# Reshaping a minibinder against a CBS domain-containing protein

A tyrosine projected from one of the target's helices and met both helices of the starting minibinder, a chain of 73 residues. The target was a CBS domain-containing protein from the Bacteroidota/Chlorobiota group. All structures and outcomes described here were computed, and none was measured.

Target sequence: MYTKLVKDLMIPVDLYPTVNQNATMLEAISKLKKANELSQSAQQPFRAVLVKNDEGKIVGKIGHIAFLKALEPKYNQMFDIDKLSRVALSSGYIDSMIQQYSLWEEGIDICKIANDVTVKDIMSPIEQHIDENETIGNAIHKIIMWQTLSILVTRDIEIVGIIRLSDLYNSIEEYLVNSCK

Starting binder: SKLEKLLKKVANMIKFMVNVIKKAIKEGKSKAEVKKLIEEAEVVVEYMKQAVIDLILNGKVSNSLLSSSSDDE

Co-folded model of the target and the binder:
Amino acid sequence: MYTKLVKDLMIPVDLYPTVNQNATMLEAISKLKKANELSQSAQQPFRAVLVKNDEGKIVGKIGHIAFLKALEPKYNQMFDIDKLSRVALSSGYIDSMIQQYSLWEEGIDICKIANDVTVKDIMSPIEQHIDENETIGNAIHKIIMWQTLSILVTRDIEIVGIIRLSDLYNSIEEYLVNSCK
Amino acid sequence: SKLEKLLKKVANMIKFMVNVIKKAIKEGKSKAEVKKLIEEAEVVVEYMKQAVIDLILNGKVSNSLLSSSSDDE
Repeated sequence: MYTKLVKDLMIPVDLYPTVNQNATMLEAISKLKKANELSQSAQQPFRAVLVKNDEGKIVGKIGHIAFLKALEPKYNQMFDIDKLSRVALSSGYIDSMIQQYSLWEEGIDICKIANDVTVKDIMSPIEQHIDENETIGNAIHKIIMWQTLSILVTRDIEIVGIIRLSDLYNSIEEYLVNSCK
Repeated sequence: SKLEKLLKKVANMIKFMVNVIKKAIKEGKSKAEVKKLIEEAEVVVEYMKQAVIDLILNGKVSNSLLSSSSDDE
């Protein structure tokens, strides 16, 4: 099972929802919603959109947390949210952020923000990848060590697919439930 | 400038953390709870110090932790 190759379980990049880096946030969210409406019910839903530059190369991805964070621009007044989230701050700090930074006050025009924000400004750049000929076991190892939910798959230098934690786990779950005891 | 914007965020974060610690003391939180808030503030101050150093010396803030946004499948 875990000796099968990543290319045999990955989602090919052509099947993954994508947008151009100059697309609006609303366009990216709409593409994600459409892709999930068209997907087969047995597949795990997409939770991210890939971003292409003007040359058609994949340069980033955007998940649910990045979309939600972008709806409250006042997060940009705080020191580095991504680093703060990794500190595991106590509830005293977390609860006080709402009041002291005035986060999520009524009146945020989220429709205007979704139309004005471009995906290149909120995307995560691509830094981690795995070769398509590596094993599922190697992919699981990288997921565990990098604490990530998906890894872009390469053939040489080209991104050709995505291996997702949900698909890795479902494959293992299915094998264990059907093949053990 | 980029440095002025970063320093303003740093100053605001310090003020924020001091306010939370002062409130905890005023509300009679345990010494252990107050100590934990102070220890967490020390970690945040270290991150802010490094970000300022990186901007001054290299013209940009290190992105290693930002590249690990792991919510996306």

That tyrosine, Tyr93, lay against binder residues Phe16, Met17, Val20 and Leu37. The target's Phe79, in a loop, also met both helices, while the binder's acidic tail reached toward the target's Arg47 and Lys61. Each design introduced swaps into the template, meaning the best binder so far, and was compared with it.

## Val43Ile and Glu73Met

Against the target, the Val43Ile/Glu73Met variant was predicted to perform better than the template. In helix 2, Ile43 rested on target Val87, as valine had. At the tail's end, Glu73 had formed a salt bridge with target Arg47. Methionine kept the backbone hydrogen bonds to target Tyr16 and Arg47 but settled among the target's Tyr16, Ala48, Leu152 and Ile162, while binder Asp72 took over the salt bridge. A flexible, nonpolar side chain plausibly suited this pocket, though neither swap was tested alone. Both were carried forward.

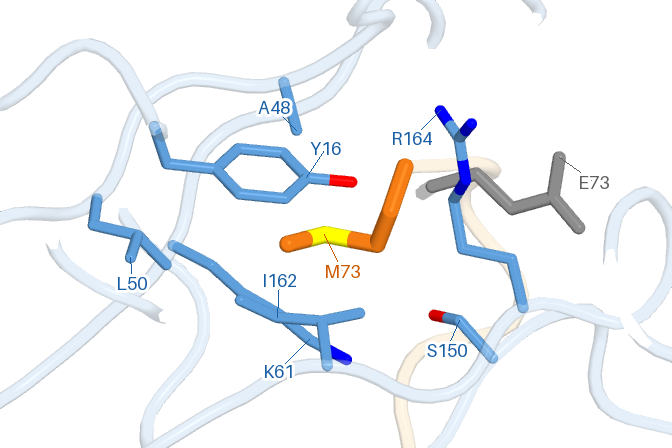
Glu73Met near target Tyr16, Ala48, Leu50 and Ile162, with the old side chain gray, the new one orange and target residues blue. Dashes in these pictures mark polar contacts in a single prediction; the text counts only contacts that most of the models share.

## Asn12Phe, Ile21Leu and Glu40Val

Variant Asn12Phe/Ile21Leu/Glu40Val behaved in the model as a severely compromised binder, with no reliable pose. Binder Asn12 and Ile21 had only grazed the target, but Glu40 had hydrogen-bonded to the backbone and side chain of target Ser90. Valine's side chain cannot make such bonds, one possible cause. The template stayed.

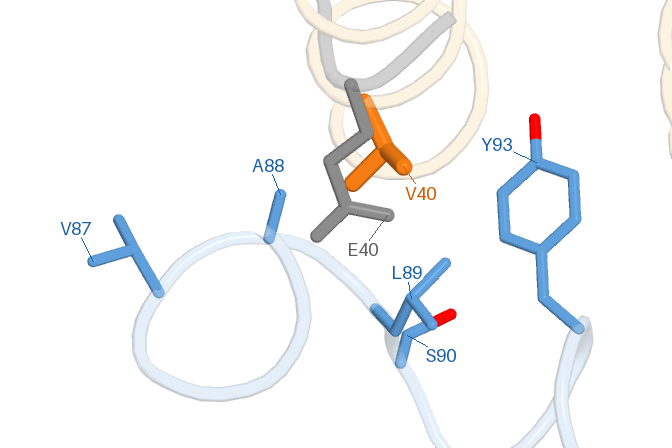
Glu40Val beside target Leu89, Ser90 and Tyr93.

## Lys9Tyr and Asn19Ser

After Lys9Tyr and Asn19Ser, the binder was expected to hold the target far more loosely than the template did, and could not be placed with confidence. Lys9, in helix 1, had bonded to the backbone of target Asn76 and leaned on Gln77, whereas Asn19 had hardly reached target Gln100. A rigid ring may have been a poor substitute for the slender lysine. Both swaps were dropped.

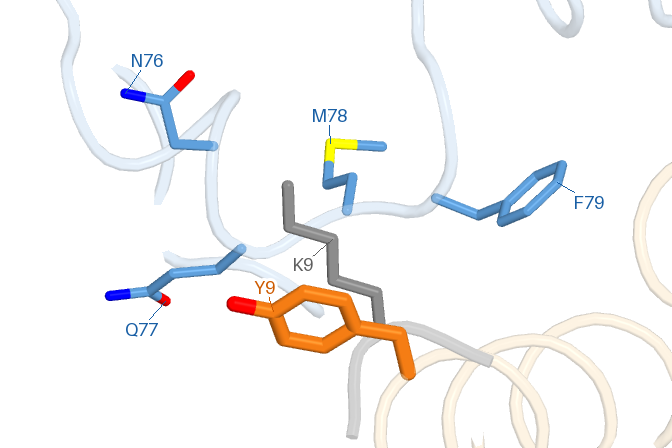
Lys9Tyr beside target Asn76, Gln77, Met78 and Phe79.

## Phe16Leu

The Phe16Leu variant was predicted to outperform the template. In helix 1, leucine kept phenylalanine's contacts with target Tyr93, Ser96, Met97 and Gln100, giving up Tyr101. Binder Asn12 gained a hydrogen bond from its backbone to target Gln100, and binder Met13 left target Phe79. A smaller hydrophobic side chain may have let the helices sit together more comfortably. This design became the template.

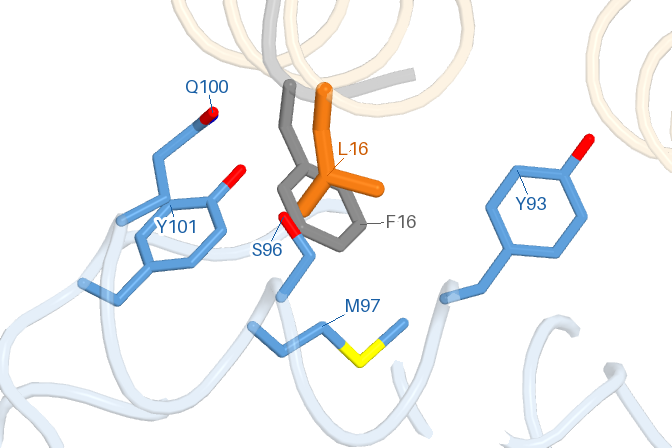
Phe16Leu among target Tyr93, Ser96, Met97, Gln100 and Tyr101.

## Lys9Asn, Ala41Arg and Asp72Gln

Variant Lys9Asn/Ala41Arg/Asp72Gln was modelled as a much weaker binder, in a shifted pose. The shorter Asn9 lost the bond to target Asn76 and the contact with Phe79. Neutral Gln72 lost the salt bridge to target Arg47, and binder Asp71 let go of target Ile65 and Ala66. Position 41 stayed marginal. Loosening both helix 1 and the tail probably outweighed the new packing by binder Val10 and Met13, and the template was retained.

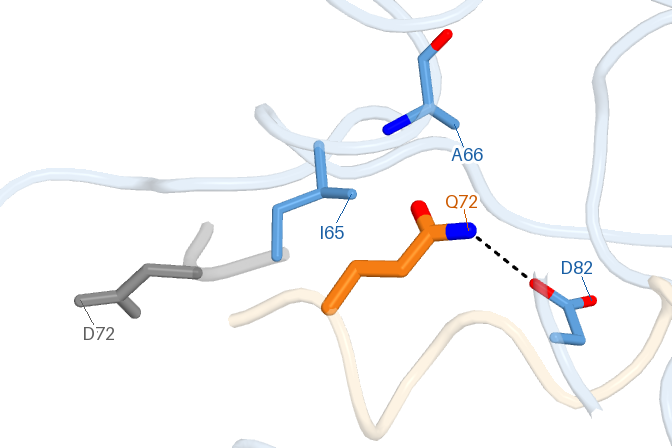
Asp72Gln near target Ile65, Ala66 and Asp82, with the old binder laid onto the new pose.

## Lys9Arg, Glu40Pro and Ile43Val

After Lys9Arg, Glu40Pro and Ile43Val, the predicted hold was far looser than the template's, and no dependable pose emerged. Arginine kept lysine's charge, and valine had already been accommodated at position 43. Proline was the likeliest culprit, since it disrupts helices and could not replace Glu40's bonds to target Ser90. None of the swaps was kept.

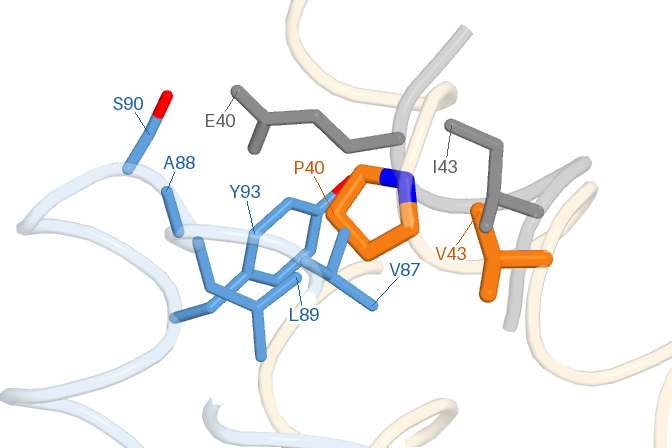
Glu40Pro and Ile43Val near target Val87, Ser90 and Tyr93, with the variant laid onto the earlier design's pose.

## Met17Leu, Val61Pro and Leu66Gln

Against the target, the Met17Leu/Val61Pro/Leu66Gln variant was computed to do better than the template. Leu17 packed against target Tyr93, as methionine had, and loop position 61 still had no lasting contact. Gln66 brushed the target's Asp80, Asp82 and Lys83, charged surroundings that may suit an amide better than leucine. Binder Met13 gained contact with target Tyr101, and the Met73 backbone bonded to target Arg164. The credit could not be divided, and all three swaps entered the template.

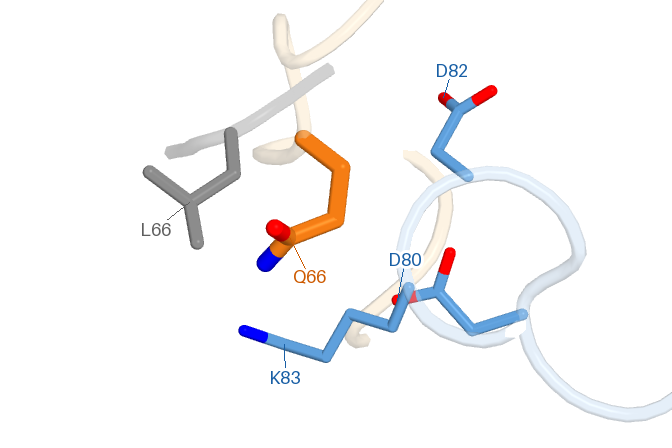
Leu66Gln near target Asp80, Asp82 and Lys83, with the old binder laid onto the new pose.

## Leu65Lys

Variant Leu65Lys behaved in the model as a binder roughly equivalent to the template. Neither side chain at this loop position touched the target consistently, which probably explained why adding a charge mattered so little. Leucine was retained.

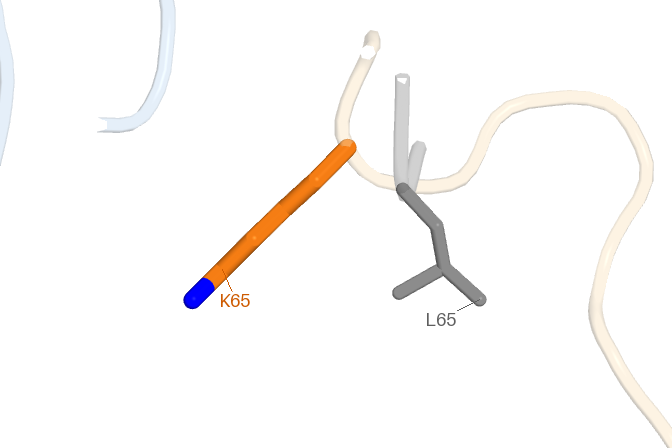
Leu65Lys, with no target residue close enough to be drawn.

## Val20Pro, Met48Leu and Ser68Asp

After Val20Pro, Met48Leu and Ser68Asp, the binder was predicted to grip far more loosely than the template, with no trustworthy pose. Val20 had covered target Gly92 and Tyr93, Met48 had met target Phe79, and Ser68 had skimmed target Asp82. Proline could have distorted helix 1, and aspartate could have been repelled by Asp82, but these effects were not separated. The template stood.

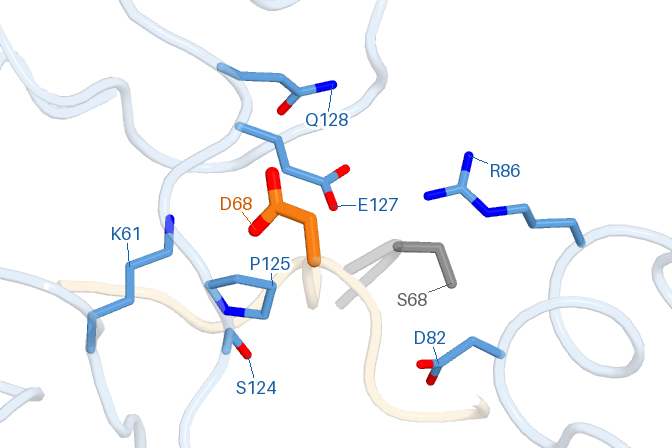
Ser68Asp near target Lys61, Asp82, Arg86 and Glu127.

## Leu17Val, Lys36Leu and Asp72Arg

The Leu17Val/Lys36Leu/Asp72Arg variant was predicted to perform worse than the template. Val17 still met target Tyr93, and position 36 remained peripheral. Reversing the charge at position 72 removed the salt bridge to target Arg47; the arginine bonded to target Ser85 instead, close to the like-charged Arg86. Binder Asp71 traded target Gly63 and Ile65 for a salt bridge with Lys61, perhaps only partial compensation. The swaps were discarded.

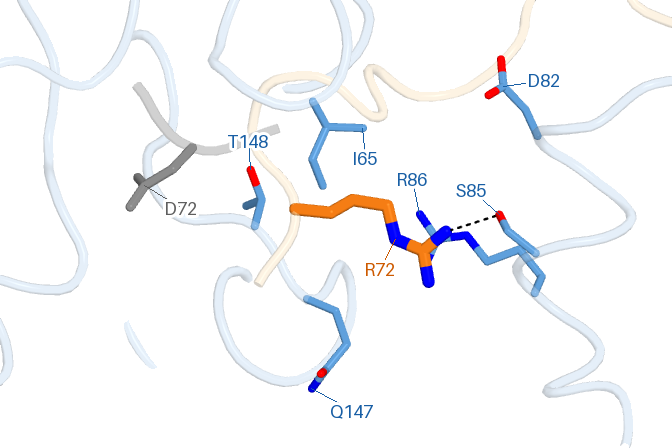
Asp72Arg near target Asp82, Ser85 and Arg86, with the old binder laid onto the new pose.

## Glu40Asp

Variant Glu40Asp was modelled as a greatly compromised binder. Aspartate kept the charge, both bonds to target Ser90 and the packing on Leu89 and Tyr93, losing only target Val87. That small change did not fully explain so large a drop. Glutamate's extra methylene may have allowed better bonding geometry, and glutamate also favors helices more than aspartate does. Glu40 stayed.

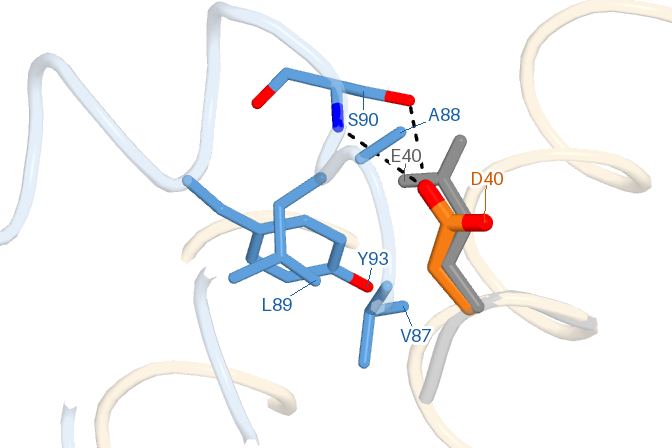
Glu40Asp beside target Val87, Leu89, Ser90 and Tyr93.

## Lys9Gln, Leu17Ala and Asp71Val

After Lys9Gln, Leu17Ala and Asp71Val, the computed hold was much looser than the template's. Gln9 preserved the bond to target Asn76, but the small Ala17 scarcely reached target Tyr93. Val71 lacked aspartate's bonds to the backbone of target Ile65 and Ala66. Binder Asp72 also lost its salt bridge and Met73 its bond to target Tyr16, suggesting that Asp71 had helped position the tail. The template was unchanged.

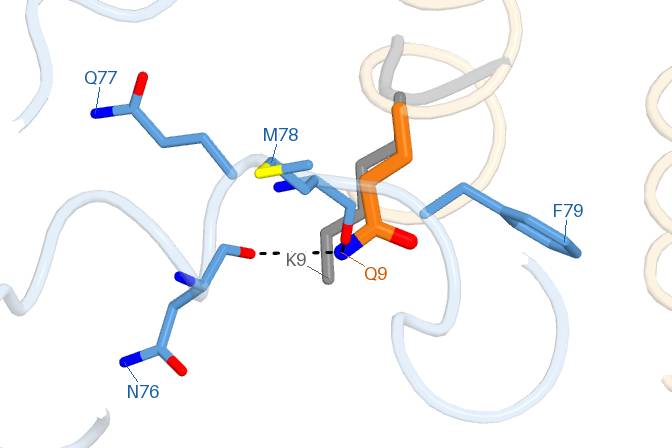
Lys9Gln beside target Asn76, Gln77, Met78 and Phe79.

## Ile21Phe and Gln66His

Against the target, the Ile21Phe/Gln66His variant was predicted to fare far worse than the template. Phe21, like isoleucine, only grazed target Tyr93, while His66 left the target's Asp80, Asp82 and Lys83 for a faint contact with Glu127. Binder Met13 lost target Tyr101, and Met73 lost its bond to target Arg164. These modest changes left the size of the decline unexplained. Neither swap was kept.

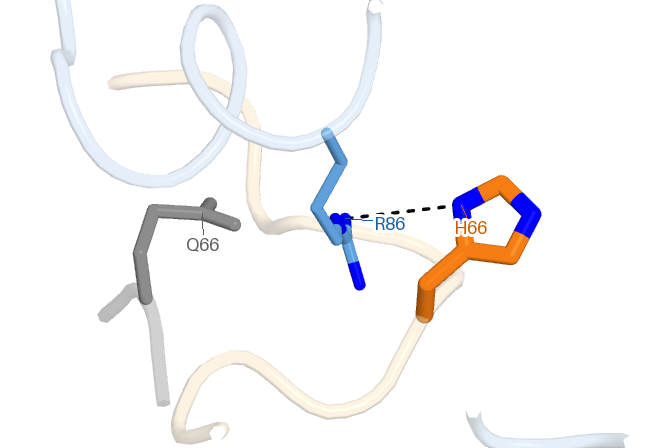
Gln66His near target Arg86, with the old binder laid onto the new pose.

## Ile21Trp, Lys36Phe and Leu65Phe

Variant Ile21Trp/Lys36Phe/Leu65Phe behaved in the model as a much poorer binder. Trp21 gained a hydrogen bond to target Tyr93, yet the two phenylalanines made only glancing contacts. Binder Met13 exchanged target Tyr101 for Phe79, Lys9 lost target Gln77, and Met73 again lost its bond to target Arg164. Bulk at the rim may have disturbed the fit elsewhere. The template remained.

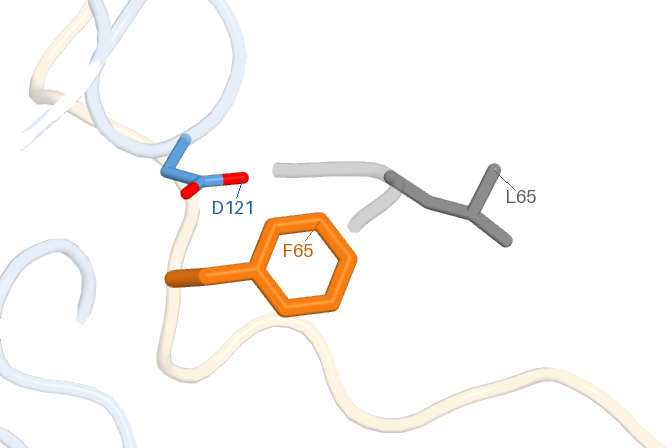
Leu65Phe near target Asp121, with the old binder laid onto the new pose.

## Leu17Lys, Val20Leu and Ser68Gly

After Leu17Lys, Val20Leu and Ser68Gly, the binder was expected to hold on far more weakly than the template, and its placement was uncertain. Binder Leu17 and Val20 had both lain against target Tyr93. A charge at one position and extra bulk at the other may have spoiled that nonpolar packing, while glycine may have slackened the loop. All three were set aside.

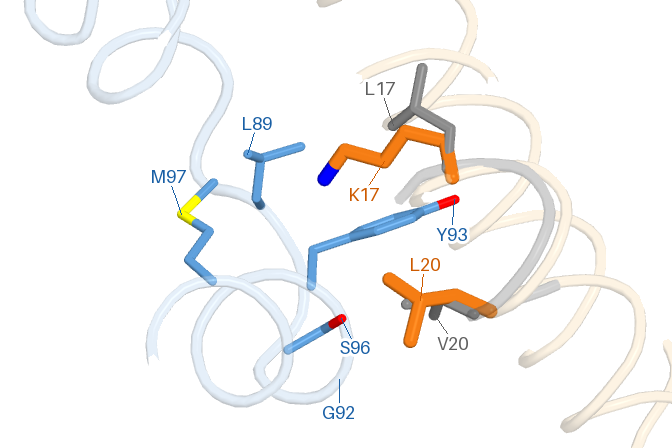
Val20Leu and Leu17Lys near target Gly92, Tyr93 and Met97, with the variant laid onto the earlier design's pose.

## Asn12Leu, Ser70Leu and Asp71Ile

The Asn12Leu/Ser70Leu/Asp71Ile variant was predicted to perform far below the template. The pose moved, and none of the new side chains found a stable partner. Position 12 lost target Gln100 and Tyr101, position 71 lost target Gly63, Ile65 and Ala66, and binder Asp72 parted from target Arg47. As with Val71, a nonpolar side chain apparently could not stand in for aspartate. The swaps were not adopted.

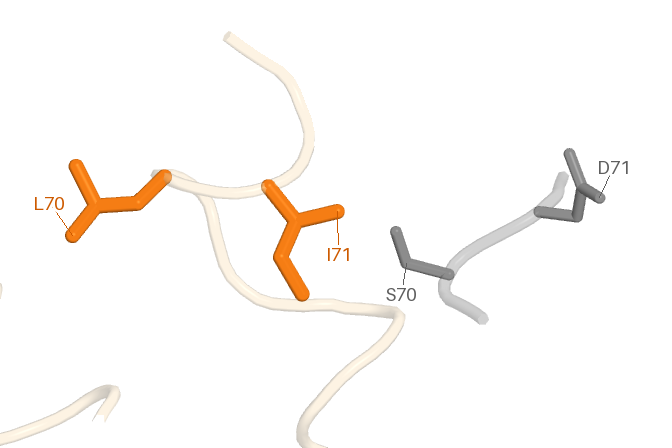
Asp71Ile and Ser70Leu, with the old binder laid onto the new pose and no target residue close enough to be drawn.

## Leu16Trp

Variant Leu16Trp was modelled as a markedly weaker binder than the template. Tryptophan kept leucine's contacts with target Tyr93, Met97 and Gln100 and hydrogen-bonded to Ser96. Further along helix 1, however, binder Met13 gained packing on target Met78 and Phe79, while Lys9 lost its packing on them and on Gln77. With leucine also preferred over phenylalanine, the simplest inference was that large rings here nudged the helix out of its best fit. Leu16 stayed.

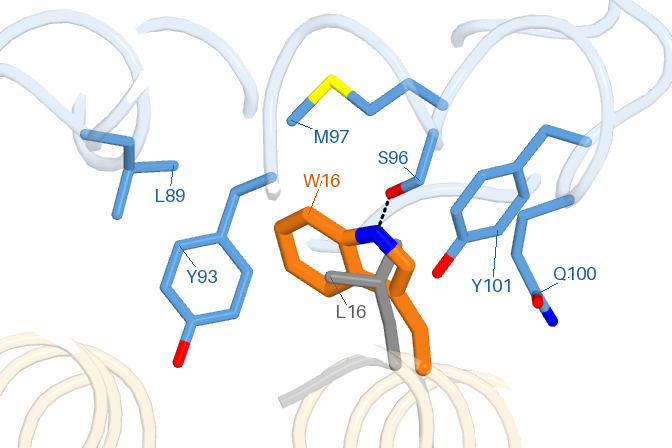
Leu16Trp among target Tyr93, Ser96, Met97, Gln100 and Tyr101.

## What the predictions favored

The best design carried Phe16Leu, Met17Leu, Val43Ile, Val61Pro, Leu66Gln and Glu73Met. It was predicted to bind far better than the starting binder, with a confidently modelled interface.

Final binder: SKLEKLLKKVANMIKLLVNVIKKAIKEGKSKAEVKKLIEEAEIVVEYMKQAVIDLILNGKPSNSLQSSSSDDM

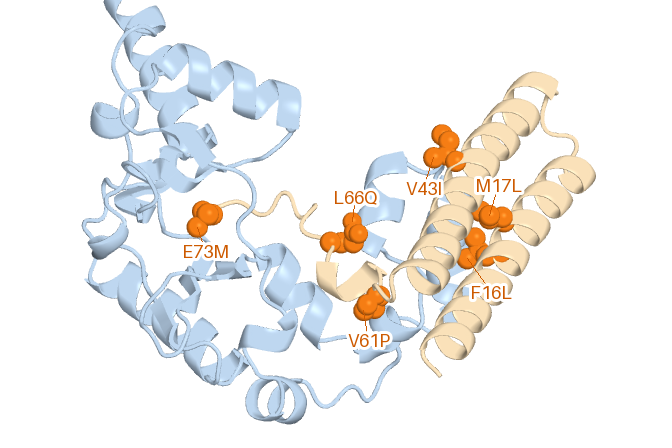
The final complex, with the target pale blue, the binder pale orange and side chains that differ from the start as orange spheres.

Around target Tyr93, the predictions favored moderate aliphatic side chains: binder Leu16, Leu17, Val20 and Leu37. Target Phe79 was covered by binder Leu6, Tyr47, Met48 and Ala51, and target Leu84 and Val87 by binder Val44 and Ile43, respectively. In the tail, Met73 filled the largely nonpolar pocket by target Tyr16 and Leu152.

Polar anchors completed the interface: binder Lys9 at the backbone of target Asn76, Glu40 at target Ser90, Asp71 at the backbone of target Ile65 and Ala66, and Asp72 at target Arg47. Every design that replaced one of these was predicted to bind less well, although only Glu40 was tested alone.

Single swaps argued against large rings at binder position 16 and against shortening Glu40. Combined swaps suggested, less firmly, avoiding proline within the helices, aromatic bulk at the rim and loss of the acidic pair at positions 71 and 72.